Antibody variants against a bacterial DUF2442 domain-containing protein

Target sequence: MSTVVNSESRMMTVKVTEDLIVAELEDGRIISVPLAWSWRLSEATPQQRNNFELIGNGVGAHWPDVDEDISVHGMLHGMPAVPPKKQAS

Starting antibody Fv: VH: QVQLVQSGAEVKKPGASVKVSCKASGYTFTYRNINWMRQAPGQGLEWMGWIFTGDADATYADKFQGRVTFTLDTSISTAYMELSRLRSDDTAVYYCARKDSEQGTGKAFGIWGQGTLVTVSS VL: DVVMTQSPLSLPVTLGQPASISCRSSQSLETLFGENYLHWYLQKPGQSPQLLIYEASNRASGVPDRFSGSGSGTDFTLKISRVEAEDVGVYYCMQTLYMRKTFGQGTKLEIK

The two are predicted to dock like this:
């Protein structure tokens, strides 16, 4: 997306830990959200969590093994992901 | 096997355009960025930019902005690089590459096409 | 853009002797988690570049253990403990931390 009207900084890299999704931004900020915000990454293996591509020139990242996208905008302002299935046992 | 196979060598005149193809196999094409590099004879590697194959969003190095276009045909798992208004100093081998995340090599480009020689001469 | 500076640019080496190649970046390549997004490639004559070392110190699959990488931040080194004939080619460092990827100028390793 070459005509970005998004005023937020872009991520240089992202890391998924056991508890957090952490992004380092071009403007020097480090931002994080709980891993639980992404049910897809929460259920992923460490290898799957490390397998990502930056998209939109750093506006976000895509994890192809679990078909998840996370954006800087979403990390700063977004809501946690809700699993597609709510279980009744 | 994951592979990137590029189109054959081309000879062009100054002012023309060239379009190099990069056909992917062995993985889901829409899941990976395709990066483009070039290498002039006897010189080093130069990054030209990338395209995300999932939505065709492209990023170009400043040097090539306005002259290069990256495109896709996802139905045949192929990325294209088109360079216009060719000059003699565009003579180079052009490479496509992607990160080798399936092999565990982190963020490095581990999978490269075989290269496409483009010669620009009058 | 991040400037990557290699030295030496030409490296003649006697078979069986060690070799060392330096790569310096104009900006730190180290993340918050201590990962260094600096990679080493060998391009043998007539071939595509081949990944040797990723993230400063990790050998890629199939790379002999005589190759090792070290360094952090802005200063990185590739070492070959005992050079063999198959090691001839041009060695490049490359950074992938910043959006615009950049390579060093290359170091041509030759026997003799």

The site on this DUF2442 protein spans strands and loops. The heavy chain meets target residues N51 to N57 and P64, while the light chain covers mainly M12 to T17, V22, E24 and I30. Antibody residues carry H: (heavy) or L: (light), target residues have no prefix, and numbering is sequential along each chain. Every structure and outcome here is computed, with nothing measured in a laboratory. Each candidate is compared with the parent sequence, the best design up to that point.

Problem 1. H:S101 in CDR-H3 hydrogen-bonds to N51, and L:F33 in CDR-L1 lies against K15, T17 and V22. What do H:S101T and L:F33H do? Solution. They are predicted to impair binding severely, leaving no reliable model of the complex. Histidine may be too polar for the patch under the phenyl ring, or threonine's extra methyl may crowd N51. Neither is kept.

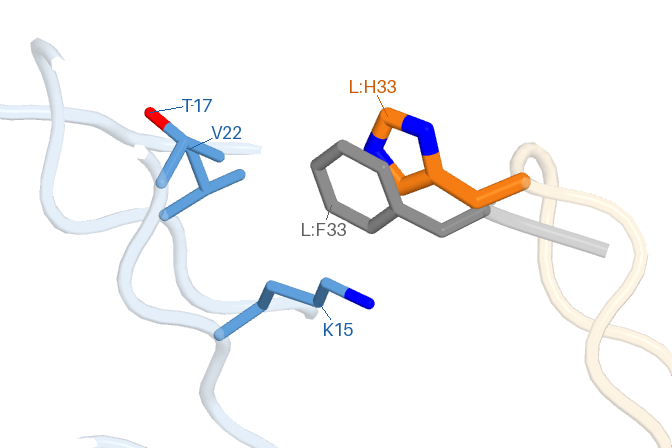
L:F33H beside K15, T17 and V22, with the old side chain gray, the new one orange and target residues blue. The close-ups each come from a single predicted structure, whose polar contacts are dashed; the text counts only contacts that most of the models share.

Problem 2. H:N33 in CDR-H1 hydrogen-bonds to E53 and the L54 backbone, while L:L97 in CDR-L3 grazes M12 and T13. What follows from H:N33P with L:L97T? Solution. This pair is predicted to impair binding greatly and is dropped. Its placement is uncertain, but proline lacks both a backbone NH and a side-chain amide, so it probably dismantles those bonds.

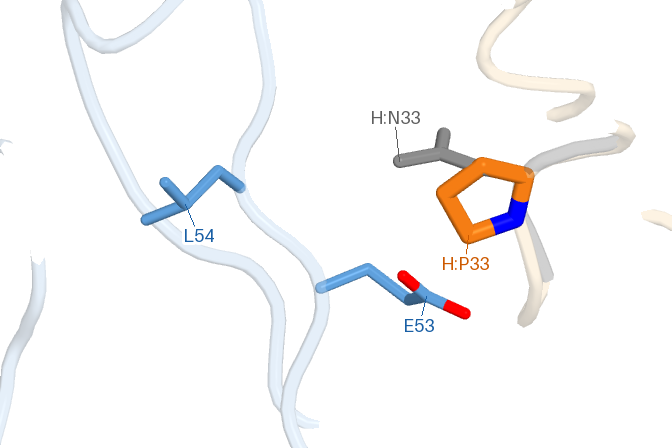
H:N33P with target residues E53 and L54.

Problem 3. H:F52 in CDR-H2 rests on I55, and H:E102 in CDR-H3 brushes Q47. How do H:F52N and H:E102S fare? Solution. The parent sequence stays, as they are predicted to impair binding. The new contacts cannot be trusted, though losing nonpolar cover over I55 is a plausible cause.

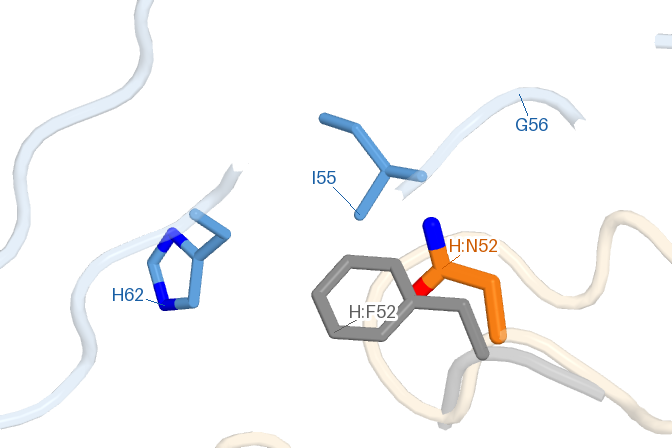
H:F52N near I55, G56 and H62.

Problem 4. H:Y31 in CDR-H1 leans on P64, while L:T31 in CDR-L1 only skims T13 and E24. What happens with H:Y31T and L:T31S? Solution. Together they are predicted to impair binding and are set aside. Both side chains shrink, but without a dependable structure the contacts do not reveal which matters.

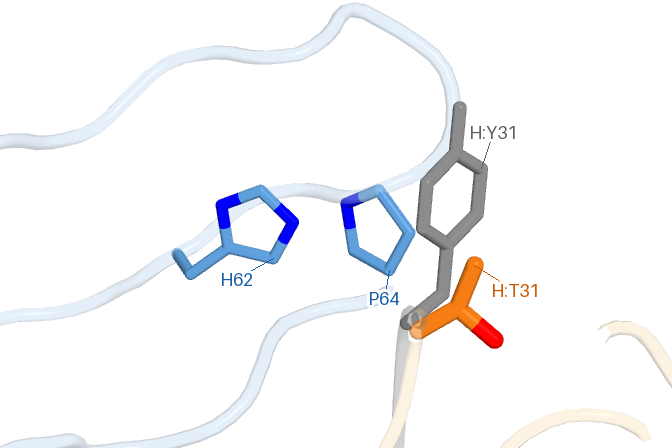
H:Y31T next to H62 and P64.

Problem 5. L:L32 in CDR-L1 nestles against E24 and I30, its backbone hydrogen-bonding to E24. What does L:L32D do? Solution. This substitution alone is predicted to impair binding severely and is rejected. No clear docking emerges. Aspartate probably repels E24 while removing hydrophobic contact with I30.

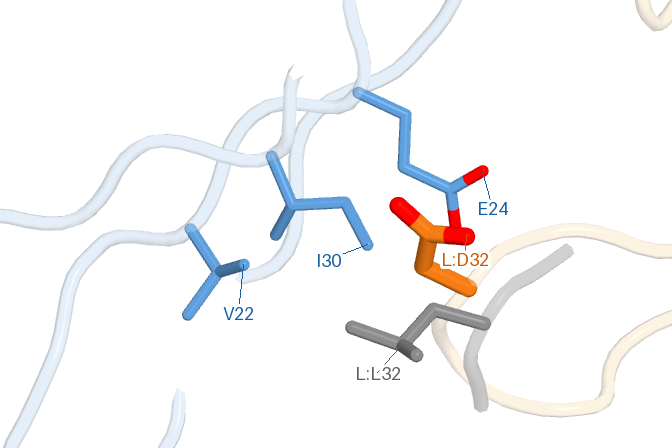
L:L32D among V22, E24 and I30.

Problem 6. H:Y31 touches P64, and L:F33 covers K15, T17 and V22. What if H:Y31D and L:F33L replace both rings? Solution. The candidate is predicted to impair binding sharply, has no trustworthy placement and is discarded. Leucine may not span the surface that a flat ring covers, although the pairing leaves the cause open.

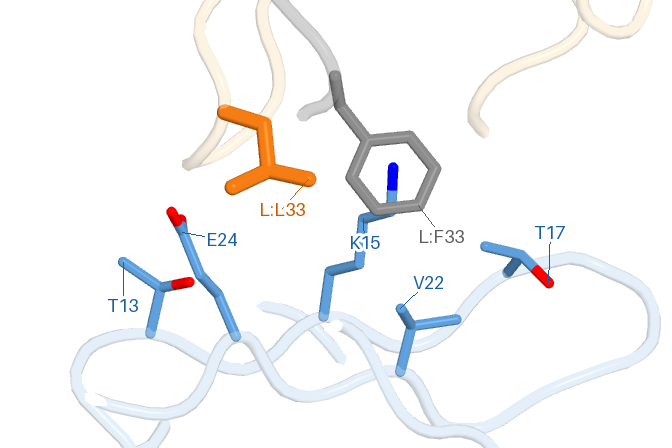
L:F33L with T13, K15, T17, V22 and E24.

Problem 7. H:Y31 sits on P64, and H:K99 in CDR-H3 just reaches E53. How do H:Y31I and H:K99R compare? Solution. Predicted binding is about unchanged, so the parent sequence stands. Isoleucine keeps the P64 contact, and arginine meets E53 and hydrogen-bonds to the F52 backbone. H:R32 also gains a hydrogen bond to N51 and a salt bridge to E53. The cost of stripping water from these polar groups may offset the new bonds.

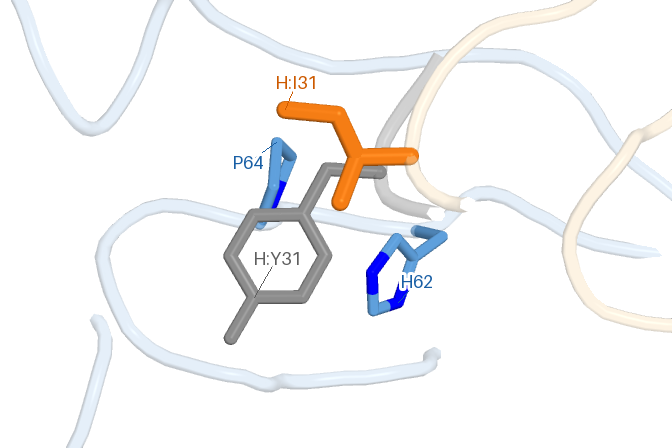
H:Y31I alongside H62 and P64.

Problem 8. H:K107 in CDR-H3 lies against the target's F52. What is the effect of H:K107R? Solution. Although it preserves the charge, it is predicted to impair binding and is not retained. The geometry is uncertain, but the broader guanidinium group may fit poorly beside F52.

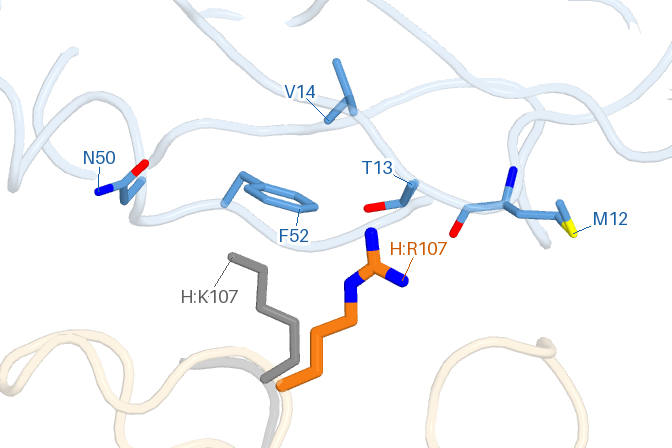
H:K107R amid M12, T13, V14, N50 and F52.

Problem 9. H:N33 bonds to E53 and the L54 backbone, and L:L97 lightly touches M12 and T13. What about H:N33D with L:L97I? Solution. These are predicted to impair binding greatly, and the parent sequence remains. No reliable complex is modelled. Aspartate resembles asparagine in shape, but it loses the side-chain donor and would probably repel E53.

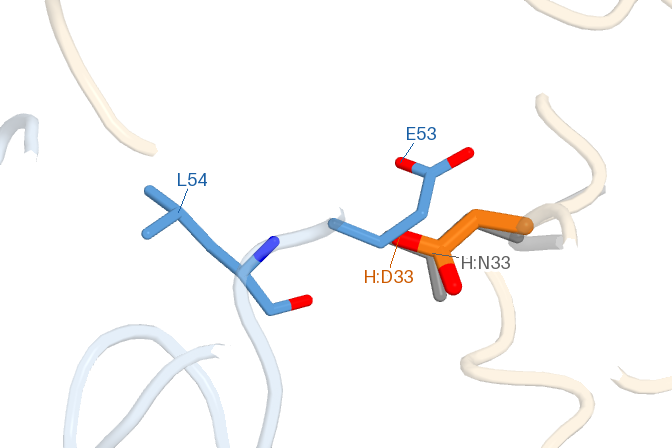
H:N33D beside E53 and L54.

Problem 10. H:W50 in CDR-H2 grazes L54, while L:E35 in CDR-L1 forms a salt bridge with K15. What do H:W50L and L:E35W bring? Solution. Neither is kept, because the pair is predicted to impair binding severely. Its contacts are unresolved. Tryptophan cannot replace the charge pairing with K15, and the smaller leucine may leave a cavity, so either could contribute.

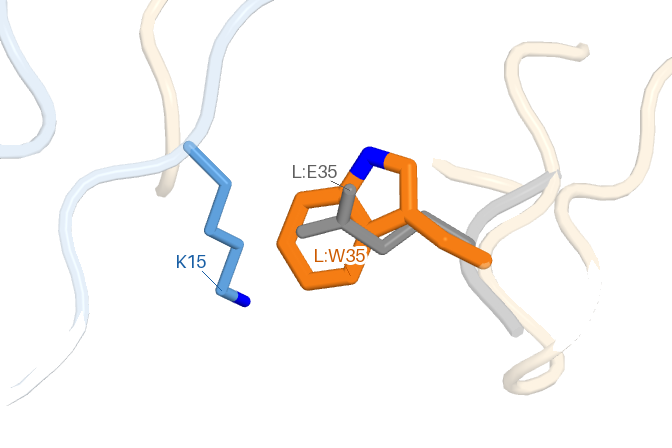
L:E35W near the target's K15.

Problem 11. H:K107 rests against F52. How does H:K107Q fare? Solution. It is predicted to improve binding and enters the parent sequence. Glutamine stays against F52 and adds a hydrogen bond to its backbone, while H:R32 takes over the P64 contact from H:Y31. A neutral amide seems to suit this spot better than either longer, positive side chain.

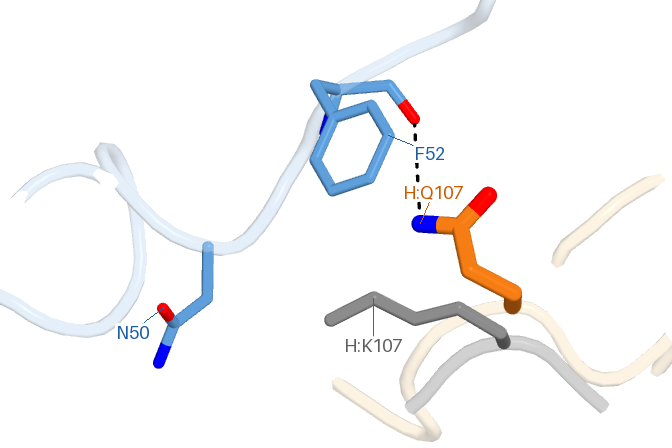
H:K107Q with N50 and F52.

Problem 12. H:Y31 now leans on H62, and H:F109 in CDR-H3 has no lasting target contact. What results from H:Y31D and H:F109L? Solution. Both are carried forward, as the pair is predicted to improve binding. Aspartate hydrogen-bonds to H62 and touches P64, though it lies near the like-charged D67. H:S101 regains its bond to N51, and H:T59 loses its bond to N57. The benefit may come from the H62 bond or from leucine resettling the loop. In hindsight, L:F33L looks the likelier cause in Problem 6.

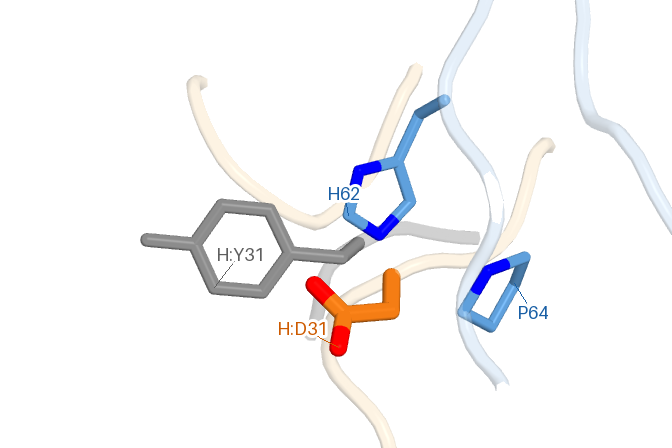
H:Y31D beside H62 and P64.

Problem 13. H:D31 engages H62 and P64, and L:Y98 in CDR-L3 rests on M12. What do H:D31G and L:Y98R change? Solution. Binding is predicted to stay much the same, and neither is adopted. Glycine only brushes E53, H62 and P64, arginine keeps the M12 contact, and H:S101 loses its bond to N51. Both positions appear tolerant, unless opposing effects cancel.

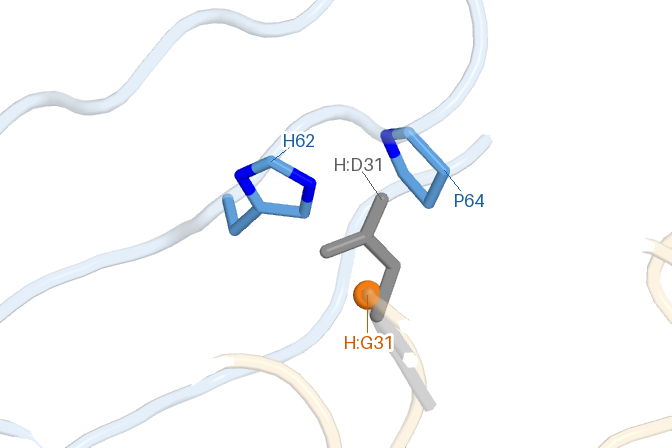
H:D31G near H62 and P64.

Problem 14. H:S101 bonds to N51, while L:L32 contacts E24 and I30. What follows from H:S101T with L:L32K? Solution. The combination is predicted to impair binding sharply and is dropped, with no dependable structure to inspect. Lysine could complement E24 in charge but, like aspartate, may be a poor partner for I30. H:S101T also appeared in Problem 1, so it could be responsible too.

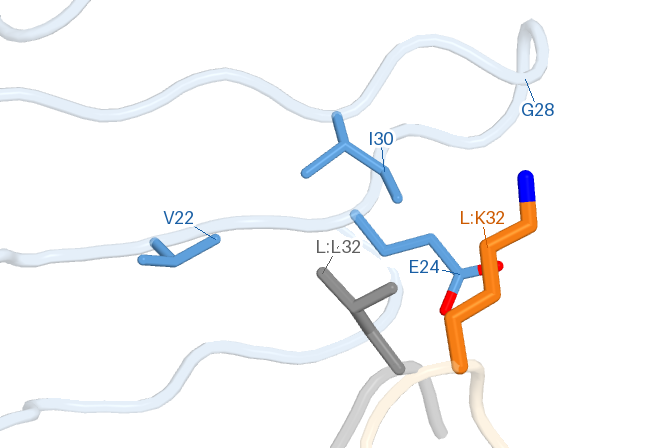
L:L32K among V22, E24, G28 and I30.

Problem 15. In CDR-L3, L:M99 touches N57, and L:K101 makes no stable target contact. How do L:M99L and L:K101R fare? Solution. They are predicted to improve binding and are both kept. Leucine reaches R10 and E26 as well as N57, while arginine just grazes L54. The branched leucine may fill the space between these loops better, though its contribution is not isolated.

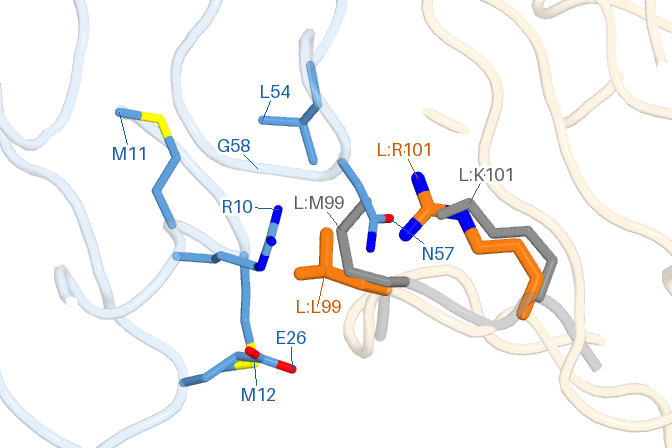
L:M99L and L:K101R with nearby R10, E26, L54 and N57.

The best design combines H:Y31D, H:K107Q, H:F109L, L:M99L and L:K101R, which together are predicted to improve binding greatly over the start.

Final sequence: VH: QVQLVQSGAEVKKPGASVKVSCKASGYTFTDRNINWMRQAPGQGLEWMGWIFTGDADATYADKFQGRVTFTLDTSISTAYMELSRLRSDDTAVYYCARKDSEQGTGQALGIWGQGTLVTVSS VL: DVVMTQSPLSLPVTLGQPASISCRSSQSLETLFGENYLHWYLQKPGQSPQLLIYEASNRASGVPDRFSGSGSGTDFTLKISRVEAEDVGVYYCMQTLYLRRTFGQGTKLEIK

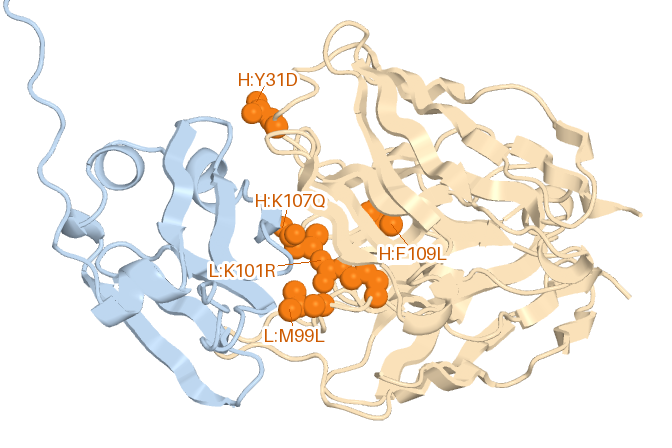
The final complex, with the target pale blue, the antibody pale orange and side chains that differ from the start as orange spheres.

Along the target's N51 to L54, the predictions favor hydrogen-bonding partners: neutral amides at H:N33 and H:Q107 and a small hydroxyl at H:S101, supported by positive H:R32 and H:K99 near E53. Elsewhere they favor nonpolar cover, with aromatic H:W50 on L54, H:F52 on I55 and L:F33 over V22, and leucines at L:L32 beside I30 and L:L99 among R10, E26 and N57. An acid at L:E35 complements K15. H:D31 and L:Y98 appear more negotiable.

The clearest things to avoid are an acid at L:L32 and arginine in place of H:Q107. Paired substitutions also caution against proline or aspartate at H:N33, lysine at L:L32, threonine at H:S101, and giving up those three aromatic rings or the K15 salt bridge.